A binder for this site on the surface-adhesin E family protein from Plesiomonas faces a mixed surface. Greasy side chains lie beside charged ones along strands and loops, and any polar group that gets covered needs a partner to replace the water it loses.

Target sequence: MSVFTLLTLMVSISAQAAEETWKPLGSTADGQVYVDTMTATTDDQGITHAQVRLDYVSPTEIGTLLLVGQQSQVRLDCAQKQSATDRISVTQQDGKRFIMASYEAAPFEQIPAGSANALLMSELCSRAM

Starting antibody Fv: VH: QVQLVQSGAEVKKPGASVKVSCKASGYTSVDTSRNWMRQAPGQGLEWMGWIMNVDAPKTYADKFQGRVTFTLDTSISTAYMELSRLRSDDTAVYYCARDNNVRADDSGYWGQGTLVTVSS VL: DVVMTQSPLSLPVTLGQPASISCRSSQSLQSFNGLSQLHWYLQKPGQSPQLLIYLQSTRASGVPDRFSGSGSGTDFTLKISRVEAEDVGVYYCMQYNLAFATFGQGTKLEIK

The predicted pose of the binder on its target:
């Protein structure tokens, strides 16, 4: 075994490990939901910031686009049980991604039951009792 | 402040094409999406579609699919809408607007409109 | 496609009195992937439309606080607490999802 072969394996493992930050949260009627645990943070006002991925049940036509999933930047107010979605990107069937919505500070809204953000709240708003 | 300045009014015959330009000025040259709308005389607003950037897909409203093309020239911050095989009911004011995204420093500016008249 | 229905289509109002405009969508704007949005525009006479309210209830920059938006799901409302002369024009609701936008028919507000 050459030293070069070992270095190649370590680089490959590191790249694959970086892509495994997505924790599955379960399903909604729209698809499978994941959260990026590596980038989730809570700010000094108690607002939790996270990225949420939704992989659609099947390719979904929106206008002329065929989409397989989306990724959202979400703020959670766990105390008020509300969320705001500040940025949404979508993934096409060919793997290309686009930012479809970007707001500086979207308003907080109530979290619909059965939604991806309801799963996110259950995961990130746990408290010790 | 961002301004969207559109090309001037045009008179076309049925069967021709028209190309309306929409230039962003007075702000950073941002290659953001452009929405296209039209408004026939005395009628409401109708969405025609949007373009995100030069490398992204374009979305055309079903009514215009096959007749409309959106393009961007990022070097001069200008979007274009071309509508082909014109007919008299395409007479309208055509508007461009920045994307549907709203930011605290943006107010959803629309261009001044371009009157396209289609008559024989 | 999503159809947006406004009422009333014509709204004569006395200066200083409140006004209310209804907008209803043919399907819930909360139902698919969380991307559907509801906005309000004002087209003053002889002008291009301008954004008034976005995301159902947030006033655009420079919009007076006498304007408010509310609603969710399929039913949305724009309110003006006290109509002023500068409020004359046609009000449009618009839904946007990732792929397309749909306007309501418009509500023409006039001072009677």
């Amino acid at each position: 075994m050459s030293v070069f072969t070992l270095l190649t394996l370590m680089v490959s493992i590191s790249a694959q490990a970086a892509e495994e930050t997505w924790k599955p949260l379960g399903s909604t009627a729209d698809g499978q939901v994941y959260v990026d645990t590596m980038t989730a943070t809570t700010d000094d006002q108690g607002i939790t910031h996270a990225q949420v991925r939704l992989d659609y049940v099947s390719p979904t036509e929106i206008g002329t686009l065929l989409l397989v999933g989306q990724q959202s930047q979400v703020r959670l107010d766990c105390a008020q049980k509300q969320s705001a979605t500040d940025r949404i990107s979508v993934t096409q069937q060919d793997g290309k991604r686009f930012i479809m919505a970007s707001y500086e500070a979207a308003p907080f809204e109530q979290i619909p039951a059965g939604s991806a953000n309801a799963l996110l709240m259950s995961e990130l708003c746990s408290r010790a009792m | 402040q961002v301004q969207l300045v559109q090309s001037g009014a045009e008179v076309k015959k049925p069967g021709a094409s028209v190309k309306v330009s929409c230039k962003a000025s007075g702000y950073t040259s941002v290659d953001t999406s452009r929405n296209w709308m039209r408004q026939a005389p005395g009628q409401g607003l109708e969405w025609m579609g949007w373009i995100m950037n030069v490398d992204a897909p374009k979305t055309y409203a079903d009514k215009f699919q096959g007749r409309v093309t959106f393009t961007l020239d990022t070097s001069i911050s200008t979007a274009y809408m071309e509508l082909s095989r014109l007919r008299s009911d395409d007479t309208a004011v055509y508007y461009c607007a920045r994307d549907n995204n709203v930011r605290a420093d943006d107010s959803g500016y629309w261009g001044q409109g371009t009157l396209v008249t289609v008559s024989s | 496609d999503v159809v947006m229905t406004q009422s009333p289509l014509s709204l004569p109002v006395t200066l200083g009195q409140p006004a209310s405009i209804s907008c209803r969508s043919s399907q819930s704007l909360q139902s698919f992937n969380g991307l559907s949005q509801l906005h309000w525009y004002l087209q003053k006479p002889g002008q291009s439309p301008q954004l008034l309210i976005y995301l159902q209830s947030t006033r655009a920059s420079g919009v007076p606080d006498r304007f408010s938006g509310s609603g969710s799901g399929t039913d949305f409302t724009l309110k003006i607490s006290r109509v002023e002369a500068e409020d004359v024009g046609v009000y449009y609701c618009m839904q946007y999802n990732l792929a397309f936008a749909t306007f309501g028919q418009g509500t023409k507000l006039e001072i009677k």

Every structure and outcome here was computed, and none was measured in the lab. Antibody residues carry HC for the heavy chain or LC for the light chain, and residues without a prefix belong to the target. Numbering is sequential along each chain. Each candidate was made from the running best and compared with it.

## HC V30E with LC L35F

Changing CDR-H1 and CDR-L1 together, with HC V30E and LC L35F, was predicted to be helpful. LC L35 had rested against I88, and the larger phenylalanine reached T85 as well. HC position 30 had no lasting contact with the target as either valine or glutamate. The wider packing is a tempting explanation, but neither change was made alone. Both were carried forward.

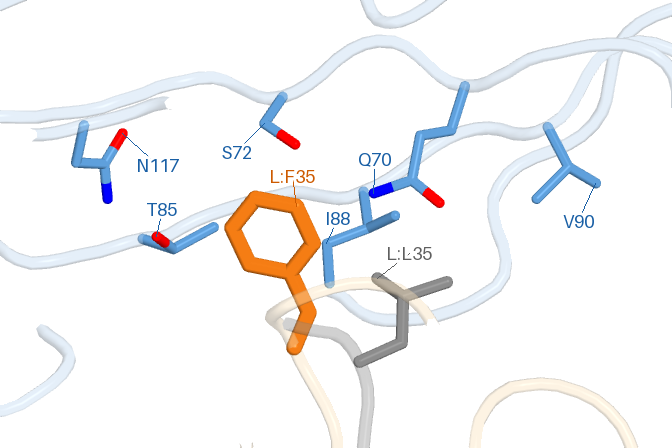
LC L35F near T85, I88 and V90, with the old side chain in gray, the new one in orange and target residues in blue. The close-ups each come from a single predicted structure, whose polar contacts are dashed; the description keeps to bonds found in a majority of the models.

## HC V102L

HC V102L, in CDR-H3, was predicted to be harmless. The valine had lain against Y103 while its backbone hydrogen-bonded to the backbones of S102 and E104. Leucine kept no consistent contact, and the bond from HC N101 to the S102 backbone also disappeared. The contacts do not explain why these losses cost so little. With nothing gained, valine stayed.

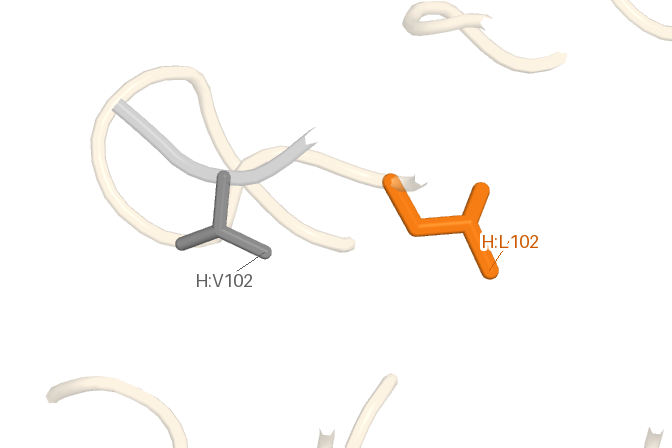
HC V102L, with the old binder laid onto the new pose and no target residue near enough to draw.

## LC F35S

LC F35S was predicted to be tolerated. Serine gave up the ring's packing against T85 and I88 and only grazed T85, while HC K58 gained a backbone-to-backbone hydrogen bond with T64. The ring therefore seemed dispensable, a further reason not to credit it with the first candidate's gain. The running best was unchanged.

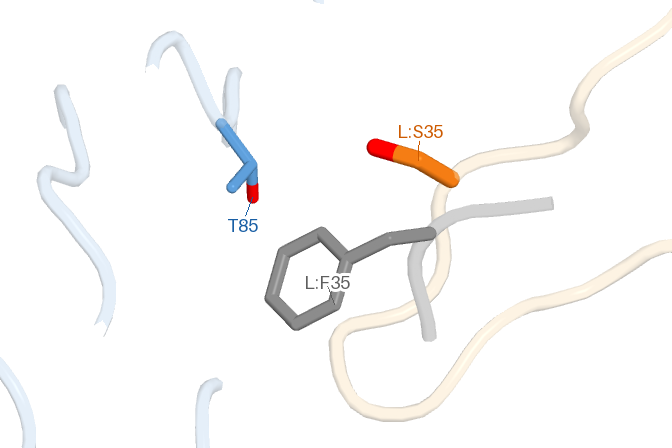
LC F35S beside T85, with the old binder laid onto the new pose.

## LC F35D with LC L98S

The pairing of LC F35D and LC L98S was computed to be strongly unfavorable, and the antibody could no longer be placed reliably on the target. The changes removed the ring over T85 and I88 and the CDR-L3 leucine that met M100. A charge beside I88, the loss of hydrophobic cover for M100, or both could have been responsible. Neither change was kept.

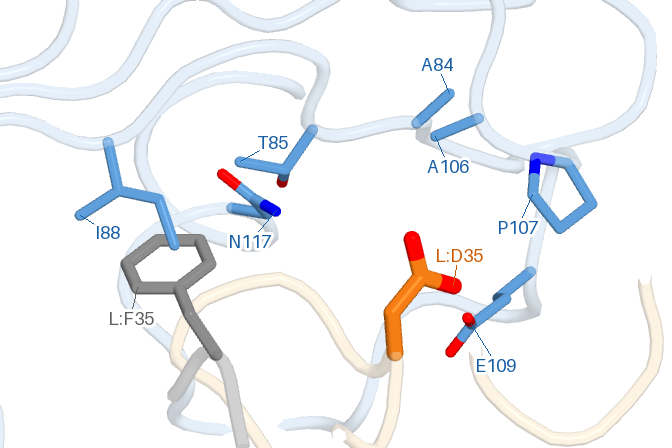
LC F35D laid onto the earlier design's pose, near T85, I88 and E109.

## LC L55D

LC L55D, in CDR-L2, was predicted to be very damaging. Leucine had nestled against Y103, A106 and P107, whereas the aspartate candidate had no trustworthy docked arrangement. That largely nonpolar patch probably offers little to repay stripping water from a carboxylate. Leucine was retained.

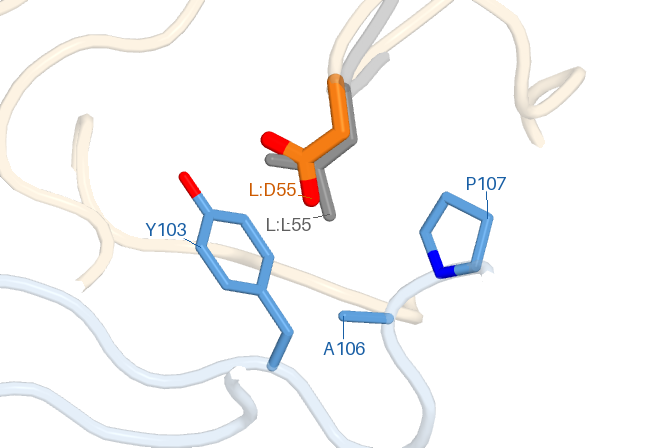
LC L55D laid onto the earlier design's pose, beside Y103, A106 and P107.

## HC N101L

In CDR-H3, HC N101L was predicted to be harmful. Asparagine had touched A101 and S102 and hydrogen-bonded to the S102 backbone. With leucine, the binding geometry became uncertain. A leucine side chain cannot make that bond, which suggests that this stretch of target backbone suits a polar neighbor. The candidate was dropped.

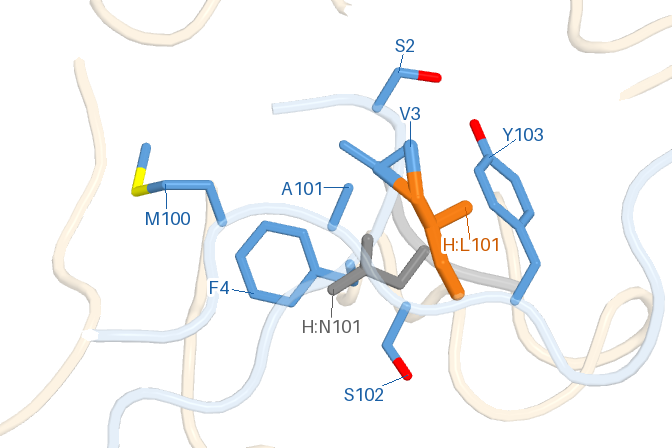
HC N101L with target residues including M100, A101, S102 and Y103.

## LC Q56I

LC Q56I, in CDR-L2, was predicted to be advantageous. Glutamine had only brushed E109, but isoleucine packed against it, a reminder that glutamate has a hydrocarbon stem as well as a charge. In CDR-L1, LC Q30 gained contact with P112 and a hydrogen bond to the Q110 backbone, and the LC S36 backbone bonded to E109. HC N101 lost its bond to S102. Better seating of the light chain may have outweighed that loss, and this became the running best.

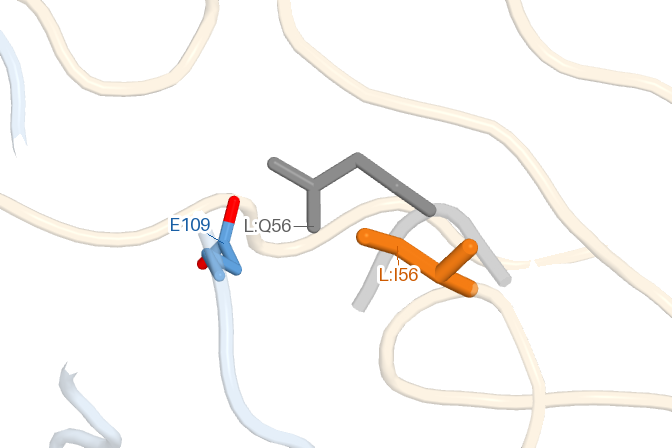
LC Q56I next to E109.

## HC W50I

HC W50I, in CDR-H2, was computed to be neutral. Tryptophan had leaned on M100, while the smaller isoleucine found no regular partner and the antibody shifted on the target. The new placement may have made up for the missing ring. Tryptophan remained in the running best.

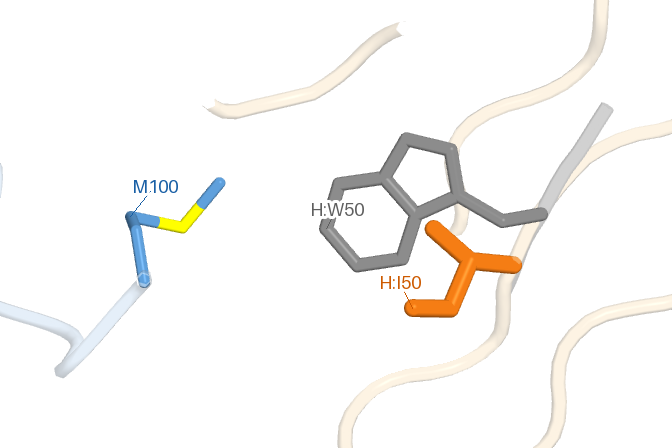
HC W50I and target residue M100.

## LC F35R

LC F35R was computed to be unfavorable and was set aside. Phenylalanine by now covered T85, I88 and Y103, whereas arginine made only glancing contact with Y56, I62, Q70 and I88. The hydrogen bonds from LC Q30 to Q110 and from LC S36 to E109 were lost, and HC D105 came close to the similarly charged E104. Since serine had been tolerated earlier, the likelier problem was adding a long, charged side chain rather than removing the ring.

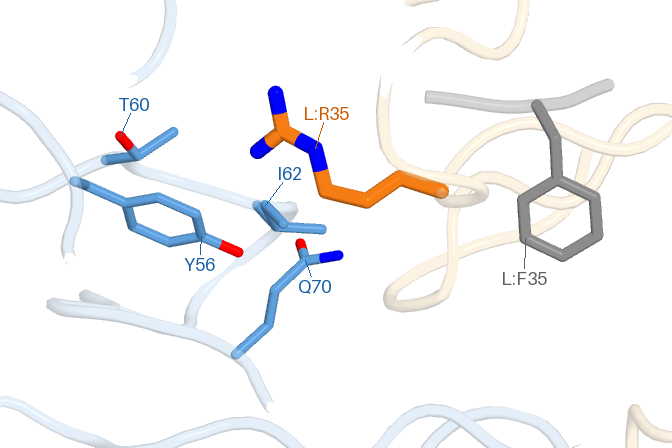
LC F35R near Y56, T60, I62 and Q70, with the old binder laid onto the new pose.

## LC L55T

LC L55T was predicted to be very harmful. Without leucine against Y103, A106 and P107, the model again settled on no dependable complex. Threonine is uncharged, so charge alone is unlikely to explain the earlier aspartate result. Both replacements are smaller and more polar than leucine, pointing to a need for hydrophobic bulk. Leucine stayed.

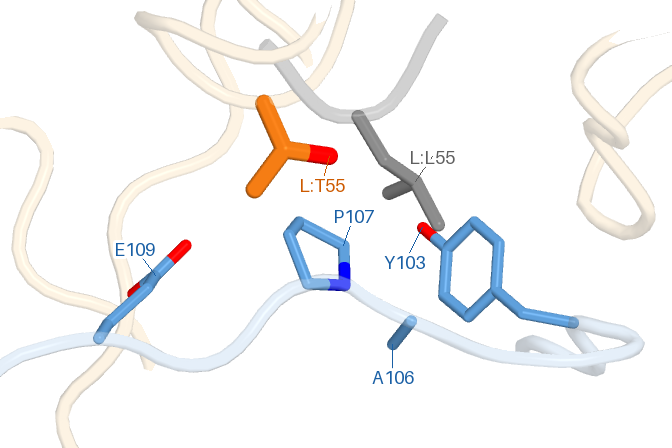
LC L55T among Y103, A106, P107 and E109.

## LC S36F

LC S36F, in CDR-L1, was predicted to be highly damaging. Serine had hydrogen-bonded to E109 through both backbone and side chain. Phenylalanine held no stable contact, and the antibody moved, separating LC Q30 from Q110 and P112, and LC F35 from T85. New packing of LC F32 against T60 and LC L98 against I62 did not compensate. The position appears to need a small polar residue, and serine was kept.

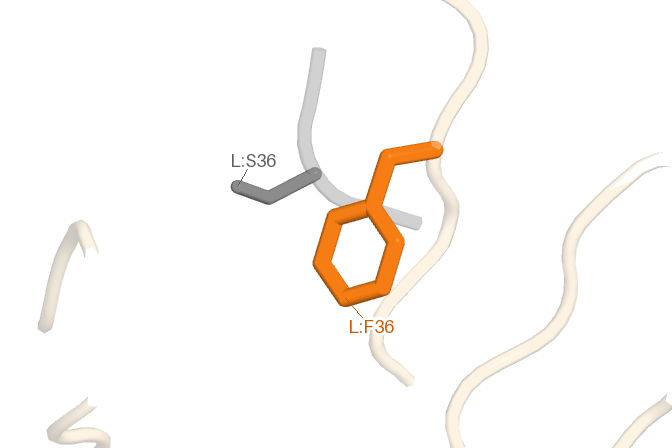
LC S36F, with the old binder laid onto the new pose and no target residue within drawing distance.

## HC P57L

The CDR-H2 change HC P57L was predicted to be harmless. Leucine preserved proline's contact with L65 and added M100, but HC A56 lost touch with F98. This looked like an even trade of hydrophobic contacts, and the running best kept its proline.

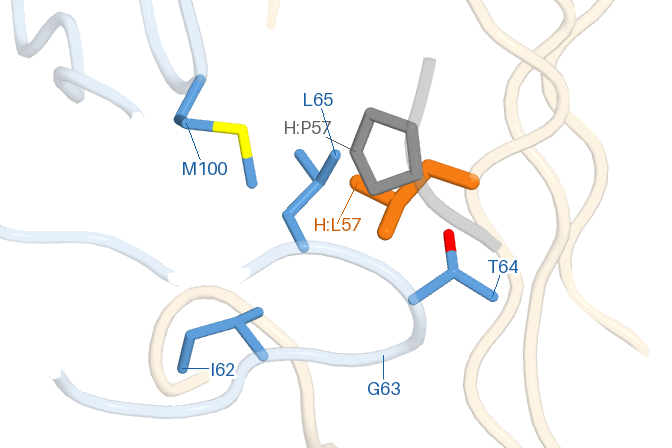
HC P57L near I62, T64, L65 and M100.

## HC D99M

HC D99M, at the base of CDR-H3, was computed to be strongly favorable. Aspartate had only skimmed M100, and methionine did no more with Y103. The larger differences lay elsewhere: HC E30 gained a salt bridge to R87, plus packing and a hydrogen bond with S102, while HC A56 lost contact with F98. Removing a possibly buried charge may have let the heavy-chain loops settle differently, though the methionine's own contacts do not explain the gain. This candidate became the running best.

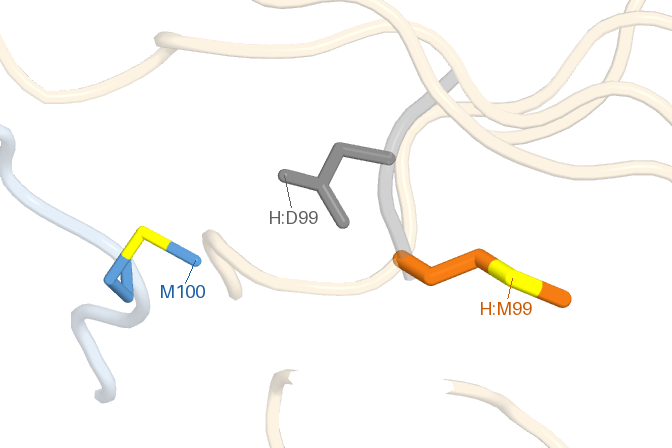
HC D99M and target residue M100.

## HC K58S with HC R103V

Together, HC K58S in CDR-H2 and HC R103V in CDR-H3 were predicted to be harmful. The serine's backbone still bonded to T64, but the backbone-to-backbone link seen with lysine was gone. Valine, like arginine, hardly reached E104. HC E30 lost its hold on S102 and HC T32 its bond to the I99 backbone, although HC A56 regained F98. The thinner hydrogen bonding may explain the result, but the blame cannot be divided between the changes. Both were discarded.

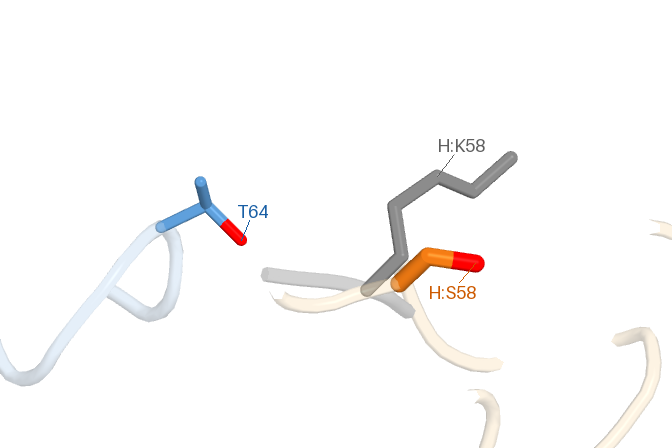
HC K58S beside T64.

## LC S36P with LC Y54N

Combining LC S36P with LC Y54N was predicted to be severely damaging, and left the antibody's placement in doubt. Proline has neither the hydroxyl nor the backbone NH that serine could offer E109. LC Y54, a framework residue, had lain against Y103 and E104 and bonded to the E104 backbone, a reach that asparagine probably cannot match. Either loss might have been enough, and the running best stood.

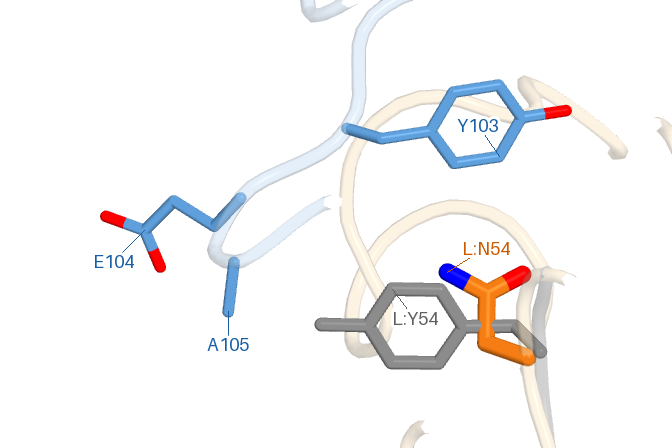
LC Y54N laid onto the earlier design's pose, near Y103, E104 and A105.

## LC T58W

LC T58W, in CDR-L2, was computed to be highly unfavorable and was not adopted. Threonine's hydrogen bond to the A105 backbone gave way to tryptophan packing against P107. HC A104 lost its packing with E104, and the LC S36 backbone its bond to E109. HC D105 also moved away from E104, but any electrostatic relief was insufficient. The bulky ring probably disturbed the fit well beyond its own position.

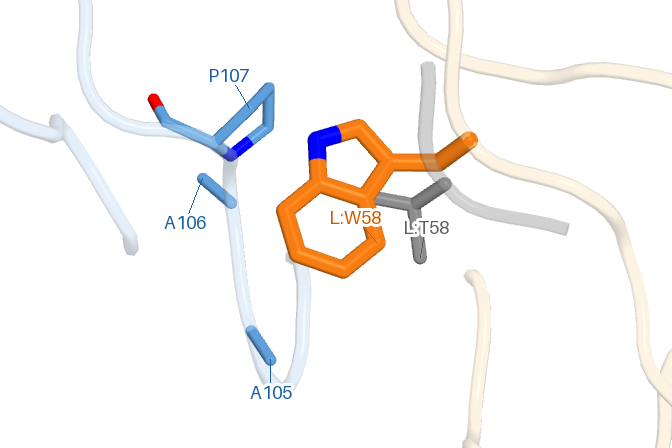
LC T58W beside A105, A106 and P107.

## What this target wants

The best design overall carried HC V30E, HC D99M, LC L35F and LC Q56I. It was predicted to be far better than the start, with a confidently modelled interface.

Final sequence: VH: QVQLVQSGAEVKKPGASVKVSCKASGYTSEDTSRNWMRQAPGQGLEWMGWIMNVDAPKTYADKFQGRVTFTLDTSISTAYMELSRLRSDDTAVYYCARMNNVRADDSGYWGQGTLVTVSS VL: DVVMTQSPLSLPVTLGQPASISCRSSQSLQSFNGFSQLHWYLQKPGQSPQLLIYLISTRASGVPDRFSGSGSGTDFTLKISRVEAEDVGVYYCMQYNLAFATFGQGTKLEIK

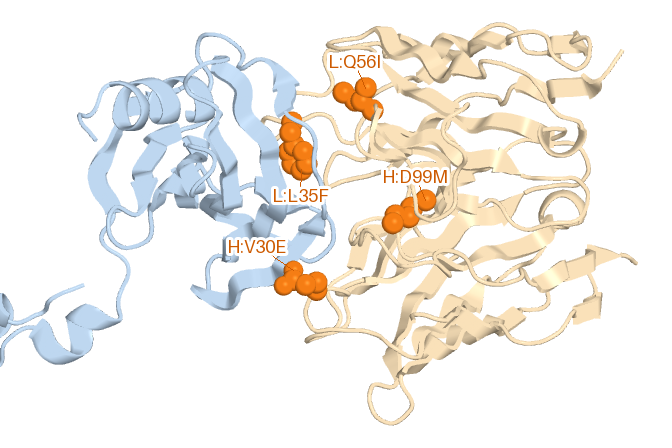
The whole final complex, with the target in pale blue, the binder in pale orange and side chains that differ from the start as orange spheres.

The predictions favor a light chain fitted closely to the target from Y103 to E109. That means leucine at LC 55 against Y103, A106 and P107, isoleucine at LC 56 against E109, and small hydroxyl-bearing residues at LC 36 and LC 58 to bond with E109 and the A105 backbone. LC Y54 and LC L98 also look worth keeping, although each was changed only as part of a pair.

On the heavy chain, they favor methionine over aspartate at HC 99 and asparagine over leucine at HC 101. In the final model, CDR-H3 paired with the target backbone at S102 and E104, while the acidic HC E30 and HC D55 met R87 and K96, respectively. HC 50, HC 57 and HC 102 each accepted another hydrophobic residue without benefit.

The predictions argue against small polar residues at LC 55, large aromatics at LC 36 or LC 58, and arginine, or perhaps any charge, at LC 35. They favor hydrophobic cover where this target is nonpolar, and compact hydrogen-bonding partners where it presents backbone or a carboxylate.